Designing a nanobody against a DUF86 domain-containing protein

The target is a DUF86 domain-containing protein from a Dehalococcoidia bacterium: MYNNQRDWRLRLSDIRDSAEKVLRYVQGMDFDTFSQDQRTIDAVIRNFEIIGEAARHVPDEFKSAHSHISWRETTRMRNRLIHGYFGVNVAIVWDTIVNDLPPLLSSIRELVESHPYTTDHN

The starting binder is a nanobody of 119 residues: QVKLQESGGGLVQPGESLTLSCAVSVRLSDIHRAGWYRQAPGKQREMVASISNFFQPIYLDSVKGRFTVSRDNTKNTVKLQMNSLKPEDTAIYYCNALKISGSGREDYWGQGTQVTVSS

The predicted pose of the binder on its target:
Amino acid sequence: MYNNQRDWRLRLSDIRDSAEKVLRYVQGMDFDTFSQDQRTIDAVIRNFEIIGEAARHVPDEFKSAHSHISWRETTRMRNRLIHGYFGVNVAIVWDTIVNDLPPLLSSIRELVESHPYTTDHN
Amino acid sequence: QVKLQESGGGLVQPGESLTLSCAVSVRLSDIHRAGWYRQAPGKQREMVASISNFFQPIYLDSVKGRFTVSRDNTKNTVKLQMNSLKPEDTAIYYCNALKISGSGREDYWGQGTQVTVSS
């Protein structure tokens, strides 16, 4: 089962790497600083797109075996956060970074460690 | 303004269960994130459980598997089911709600309810 889906393990690493980038980009900021920094907001949104696309490529069977992770919501992360006017989405983006992203990253790191990708057959 | 009223605290024996309830004065659909914090005497307030209107719940590591947070949008309540209670769970438990509207975000707090687990 998992042998036919080995390249999806790189998707777990993509989620990890993009989540780490988001946390690094906002390091030391508060909401007021973040909300005024359009370049950082755009970079965060782009990485949410990468996270969502990577999560979409993880096999459904694997997602079912690790249902404590919010896979559906992670896949839809960009779509949930973009539709705003007058900053509503920016506040939701910030809350997601501060509260939801760190536990997701912690869980994904454990999955990456327990399902290592190897290129030995290449 | 959002008002939060906790109930369900009390004195219990180790291993017993309690359900805390938090009545919210507005529709829960207007609340982005709600949860429970606790503060033991002489300690900092800490997050116990948090639930947003989008992602799955988040728990303090020491309560994972024992505590469950949930939202009842029909009754405008946030609940904390606390199973297998231990003396170290003794604290005042506070309901918290985050409202996001326009360009702002505001946290609201209840008055707290005492949970005491006898040693």

The site is largely helical, mixing charged target residues (Glu73, Arg80, Asp95, Asp100) with nonpolar ones (Met77, Ala91, Ile92, Pro103). All three binding loops of the nanobody, CDR1 to CDR3, reach it. Numbering is sequential along each chain and follows no antibody scheme. All structures and binding outcomes here are computed, not measured. Each variant of the binder is compared with the best design so far, called the reference.

1. Phe55 in CDR2 rests against target Glu73, Met77, Thr96 and Asp100, while Ser101 in CDR3 grazes target Val88. What is the predicted effect of Phe55Tyr/Ser101Leu on binding? Result: Strongly negative. Tyr55 reaches target Ser70 but leaves Met77 and Thr96, binder Phe54 loses target Glu73, and Leu101 makes no lasting contact. The added hydroxyl may suit this partly nonpolar spot poorly, though either replacement could be responsible.

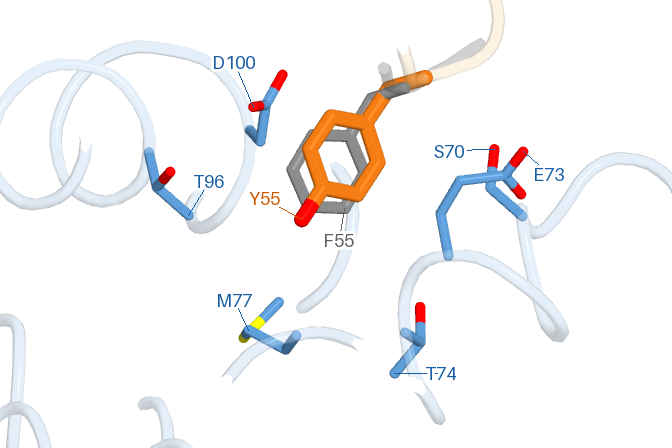
Phe55Tyr among target Glu73, Met77, Thr96 and Asp100, with the old side chain gray, the new one orange and target residues blue. Only one of the repeated predictions is pictured each time, with dashes for its possible hydrogen bonds; the text goes by what most predictions agree on, which may be fewer bonds.

2. In CDR3, Ser101 and Ser103 only brush target Val88 and Phe31, respectively. What consequence does Ser101Arg/Ser103Asn have for predicted binding? Result: Essentially none, so the reference stays. Arg101 finds no steady partner, and Asn103 skims target Phe31 and Val88 through Ala91. Both positions seem peripheral.

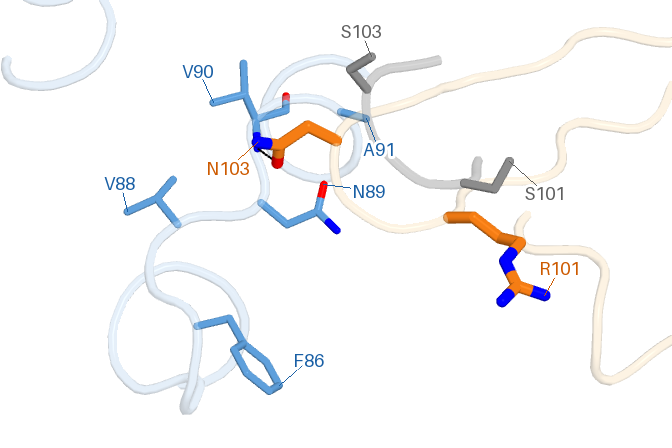
Ser101Arg/Ser103Asn near target Phe86 and Val88 through Ala91.

3. Arg33 in CDR1 forms salt bridges with target Asp95 and Asp100 and touches Asn99, while Asn53 in CDR2 hydrogen-bonds to target Arg80. Does Arg33His/Asn53Glu compromise recognition? Result: Yes, predicted recognition is severely compromised. The binder can no longer be placed reliably. Histidine is shorter than arginine and mostly neutral, so losing the salt bridges is a plausible cause, although Glu53 may contribute.

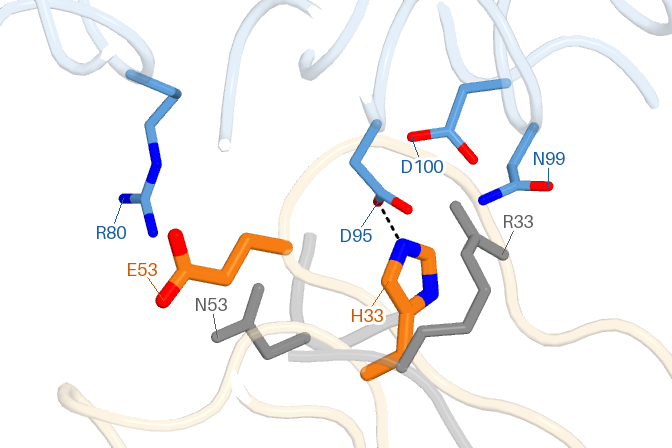
Arg33His/Asn53Glu with target Arg80, Asp95, Asn99 and Asp100.

4. Ile58 in CDR2 lies against target Asp100 and Pro103, and Leu98 in CDR3 against target Asp95. What is the binding outcome of Ile58Leu/Leu98Arg? Result: A large predicted reduction. No dependable complex emerges to show why. An arginine near an aspartate looks attractive, but it might crowd binder Arg33, which already pairs with that residue.

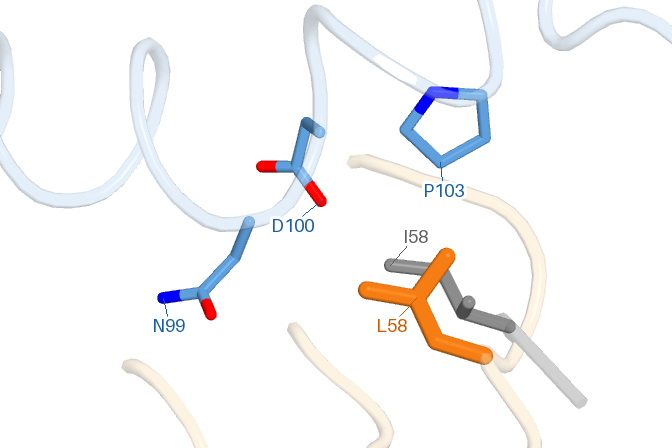
Ile58Leu beside target Asn99, Asp100 and Pro103.

5. Binder Phe55 sits against target Met77 and its neighbors, and Arg105 in CDR3 lies on target Phe31 and Trp94. Is Phe55Tyr/Arg105Ile a stronger binder than the reference, or a weaker one? Result: A much weaker one, by prediction. Its placement is uncertain. Tyr55 is again a suspect, and isoleucine may lack the reach to cover the target's two aromatic rings.

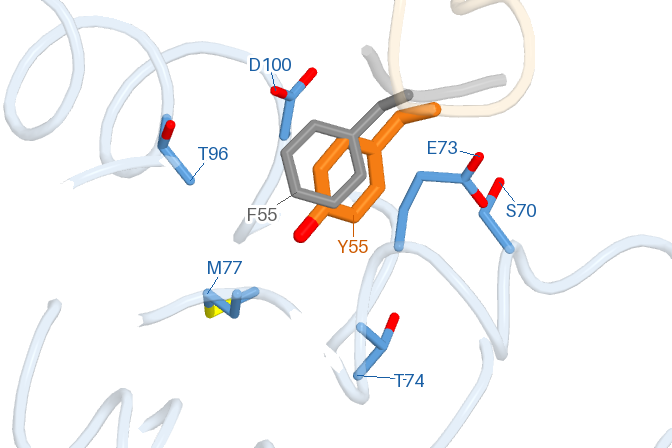
Phe55Tyr with target Ser70, Glu73, Met77 and Asp100.

6. Binder Phe55 and Arg105 still hold those contacts in the reference. Does Phe55His/Arg105Val show enhanced affinity? Result: No, predicted affinity is greatly diminished. Again there is no trustworthy pose. A smaller, more polar ring and a short valine could weaken two separate patches at once.

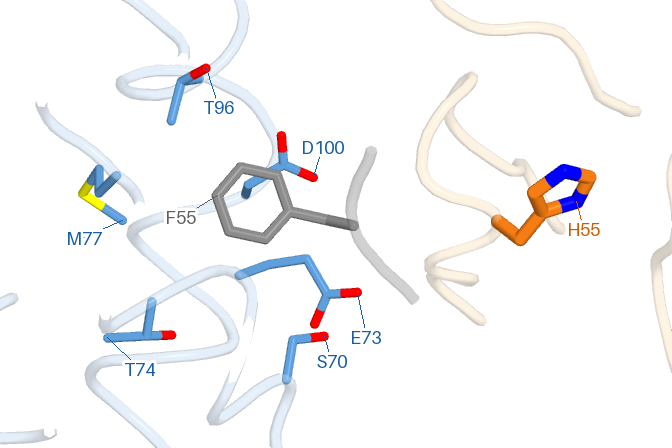
Phe55His, laid onto the reference pose, near target Glu73, Met77, Thr96 and Asp100.

7. His32 in CDR1 touches target Ile92 and hydrogen-bonds to Asp95, while binder Ile58 meets target Asp100 and Pro103. What is the predicted effect of His32Tyr/Ile58Asn? Result: Positive. This variant becomes the reference. Tyr32 keeps both neighbors without the hydrogen bond. Asn58 stays against target Pro103 and hydrogen-bonds to Asp100 and the backbone of Asn99. The gain could come from these bonds or from the larger ring at position 32.

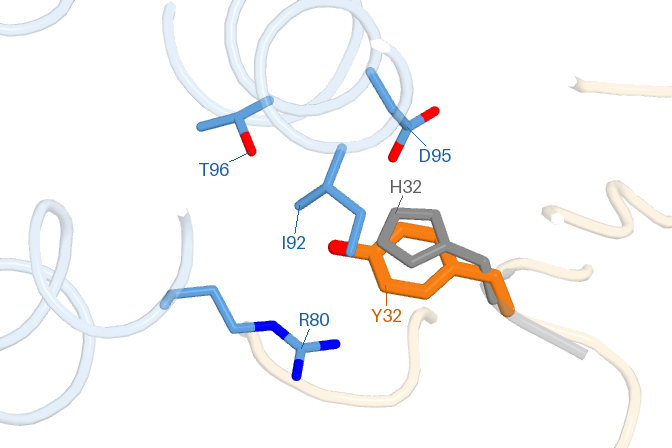
His32Tyr with target Arg80, Ile92, Asp95 and Thr96.

8. Binder Arg33 bridges target Asp95 and Asp100, and binder Leu98 leans on that same Asp95. What consequence does Arg33Glu/Leu98Phe have? Result: Predicted binding becomes far weaker. The model finds no convincing arrangement. Glutamate facing two aspartates probably turns attraction into repulsion, though the bulkier Phe98 may also cost something.

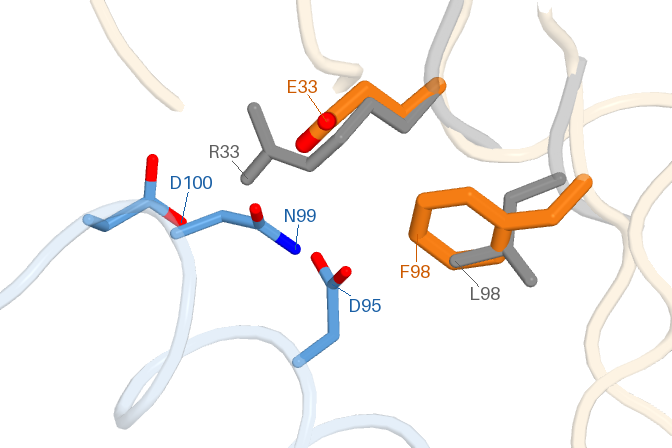
Arg33Glu/Leu98Phe, laid onto the reference pose, near target Asp95, Asn99 and Asp100.

9. In CDR2, Phe54 contacts target Glu73 and Arg80, and Phe55 contacts target Ser70, Glu73, Met77, Thr96 and Asp100. Does Phe54Asp/Phe55Tyr compromise recognition? Result: Yes, predicted recognition is compromised. Asp54 gains a salt bridge to target Arg80 but leaves Glu73, and Tyr55 retains only target Glu73 and Asp100. The new charge pair apparently cannot repay the lost packing.

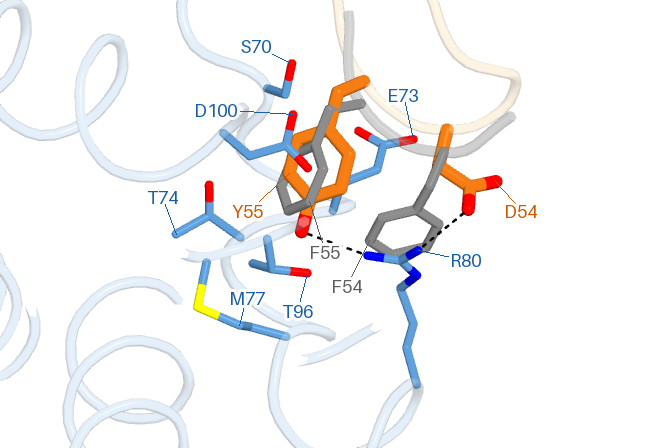
Phe54Asp/Phe55Tyr among target Glu73, Met77, Arg80 and Asp100.

10. In CDR3, Ser103 lightly touches target Phe31 and Ala91, and Gly104 just reaches the same alanine. What is the binding outcome of Ser103Asn/Gly104Ser? Result: A predicted improvement, and both replacements are carried forward. The new residues still only graze the target, so their contacts do not explain the gain. Elsewhere, binder Phe54 picks up target Arg76. Replacing a flexible glycine might steady the loop, but that is conjecture.

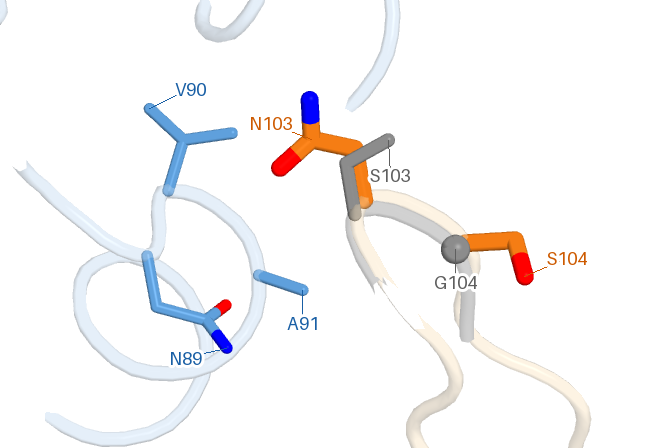
Ser103Asn/Gly104Ser beside target Asn89, Val90 and Ala91.

11. Binder Phe54 now rests on target Glu73, Arg76 and Arg80. Is Phe54Trp a stronger binder than the reference, or a weaker one? Result: Neither; it is predicted to bind about equally, and Phe54 stays. Trp54 trades target Arg76 for Met77, Leu81 and Thr96. Meanwhile, binder Asn58 loses its bond to target Asp100, and binder Arg33 its packing against target Asp95, so gains and losses may cancel.

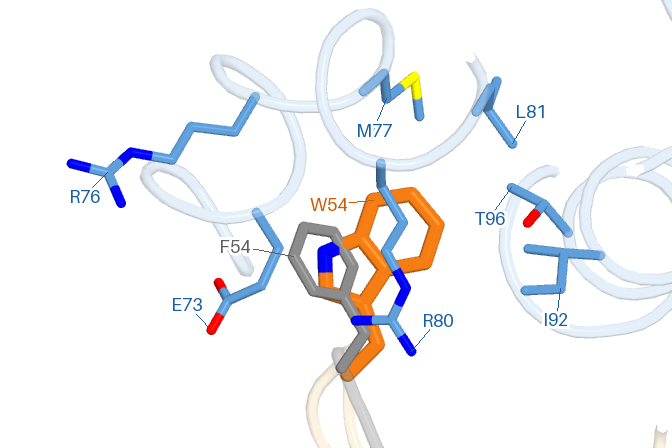
Phe54Trp among target Glu73, Arg76, Met77, Arg80 and Leu81.

12. Binder Asn58 hydrogen-bonds to target Asn99 and Asp100 and touches Pro103. Does Asn58Phe show enhanced affinity over the reference? Result: No, predicted affinity is diminished. Phe58 keeps only target Pro103, and binder Phe54 loses target Glu73 and Arg76. The ring cannot make the amide's hydrogen bonds, and its bulk may shift CDR2.

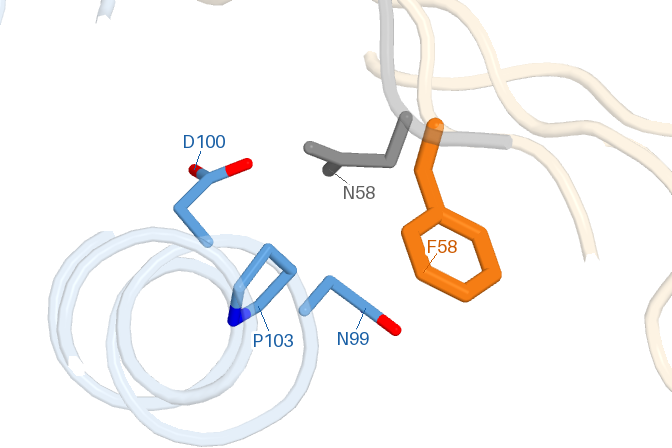
Asn58Phe beside target Asn99, Asp100 and Pro103.

13. Binder Phe54 lies against target Glu73, Arg76 and Arg80, and binder Leu98 against target Asp95. What is the predicted effect of Phe54Tyr/Leu98Phe? Result: Strongly negative. Tyr54 loses target Arg76, and Phe98 scarcely meets target Asp95. Although binder Tyr32 gains a hydrogen bond to target Arg80, binder Phe55 leaves target Thr96 and binder Asn58 loses its bond to target Asp100. Leu98 has now been replaced in three poor variants, which suggests that its shape matters, but each carries a second replacement.

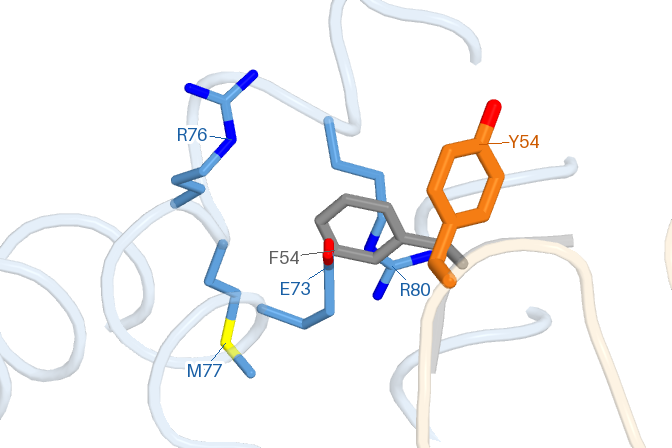
Phe54Tyr with target Glu73, Arg76, Met77 and Arg80.

14. Binder Phe55 contacts target Glu73, Met77, Thr96 and Asp100. What consequence does Phe55Trp have? Result: Predicted binding becomes stronger, making this the new reference. Trp55 keeps those contacts, adds target Ser70 and Thr74, and hydrogen-bonds to Asp100. Binder Gln56 also gains a bond to the backbone of target Ile69. The indole likely succeeds by offering a hydrogen-bond donor while preserving the packing on target Met77 and Thr96 that the tyrosine models lose.

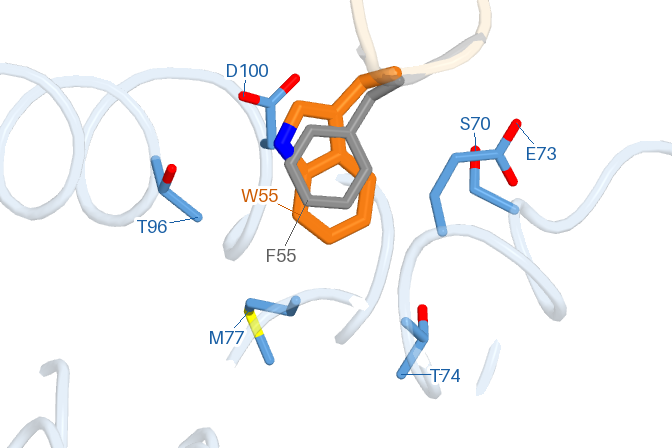
Phe55Trp among target Ser70, Glu73, Thr74, Met77, Thr96 and Asp100.

15. Binder Asn58 still bonds to target Asn99 and Asp100 beside Pro103. Does Asn58Ile, a return to the starting residue, compromise recognition? Result: No, predicted recognition is essentially unaffected, and Asn58 stays. Ile58 nestles against the same residues without hydrogen bonds. Those bonds therefore seem dispensable here, and the trouble with Phe58 is more likely its size or shape.

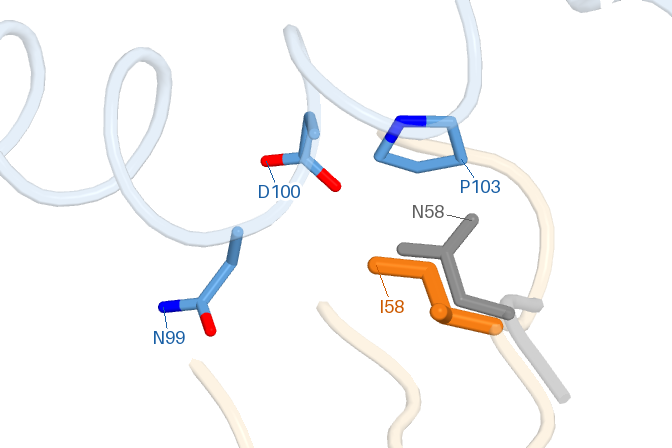
Asn58Ile beside target Asn99, Asp100 and Pro103.

16. Binder Asn103 skims target Phe31 and Val88 through Ala91. What is the binding outcome of Asn103Tyr? Result: No meaningful shift is predicted, so Asn103 remains. Tyr103 settles against target Val90, but a firmer contact at this edge appears to add little.

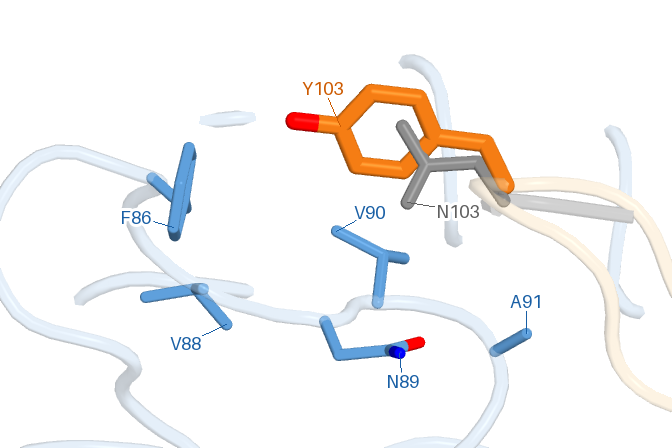
Asn103Tyr near target Phe86 and Val88 through Ala91.

17. In CDR3, Ile100 touches target Ala91 and Ile92, while Arg105 lies on target Phe31 and Trp94 and now forms a salt bridge with Asp95. Is Ile100Val/Arg105Glu a stronger binder than the reference, or a weaker one? Result: A far weaker one, by prediction. Val100 keeps both neighbors, but Glu105 retains only target Phe31, and binder Gln56 loses its bond to target Ile69. Charge reversal near target Asp95 is the likelier cause, though it is not tested alone.

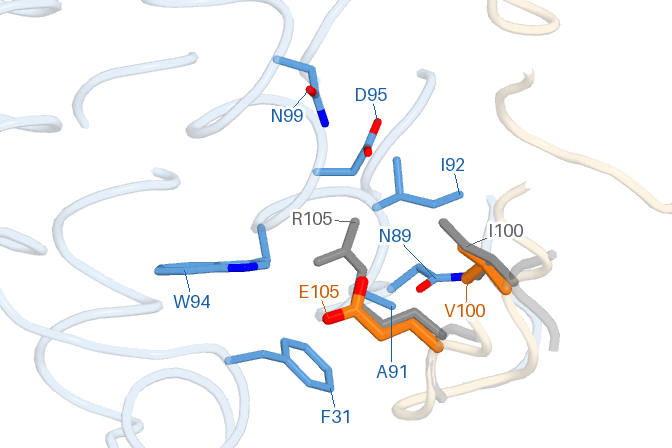
Ile100Val/Arg105Glu with target Phe31, Ala91, Ile92, Trp94 and Asp95.

The best design is variant 14, which carries His32Tyr/Phe55Trp/Ile58Asn/Ser103Asn/Gly104Ser and is predicted to bind far better than the start, with a confidently modelled interface. Its sequence is: QVKLQESGGGLVQPGESLTLSCAVSVRLSDIYRAGWYRQAPGKQREMVASISNFWQPNYLDSVKGRFTVSRDNTKNTVKLQMNSLKPEDTAIYYCNALKISGNSREDYWGQGTQVTVSS

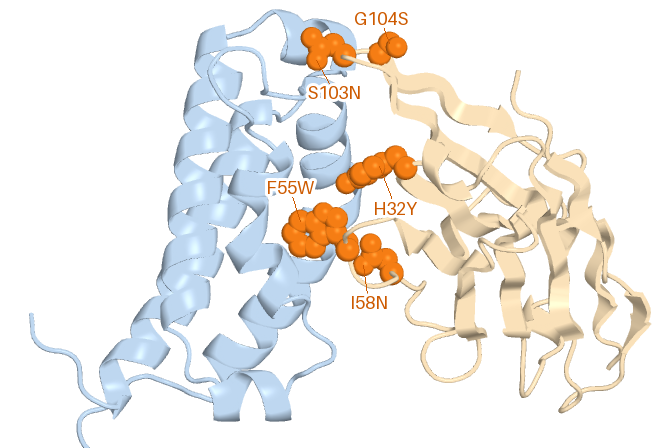
The final complex, with the target pale blue, the binder pale orange and side chains that differ from the start as orange spheres.

For this target, the predictions favor a binder that combines positive charge with aromatic packing. Binder Arg33 pairs with target Asp95 and Asp100, and binder Arg105 pairs with target Asp95 while covering Phe31 and Trp94. Tryptophan at binder position 55, spanning target Met77 and Asp100, gives the only gain traced to a single replacement. Position 54 accepts phenylalanine or tryptophan, and position 58 asparagine or isoleucine. Binder Tyr32, Leu98 and Ile100 supply further packing, and Asn53 and Gln56 add hydrogen bonds. Asn103 with Ser104 is favored as a pair, although position 103 itself seems tolerant.

The predictions disfavor phenylalanine at binder position 58. Less certainly, because the evidence comes from paired replacements, they disfavor tyrosine or histidine at 55, arginine or phenylalanine at 98, and giving up Arg33 or Arg105, whether for a neutral or an acidic side chain.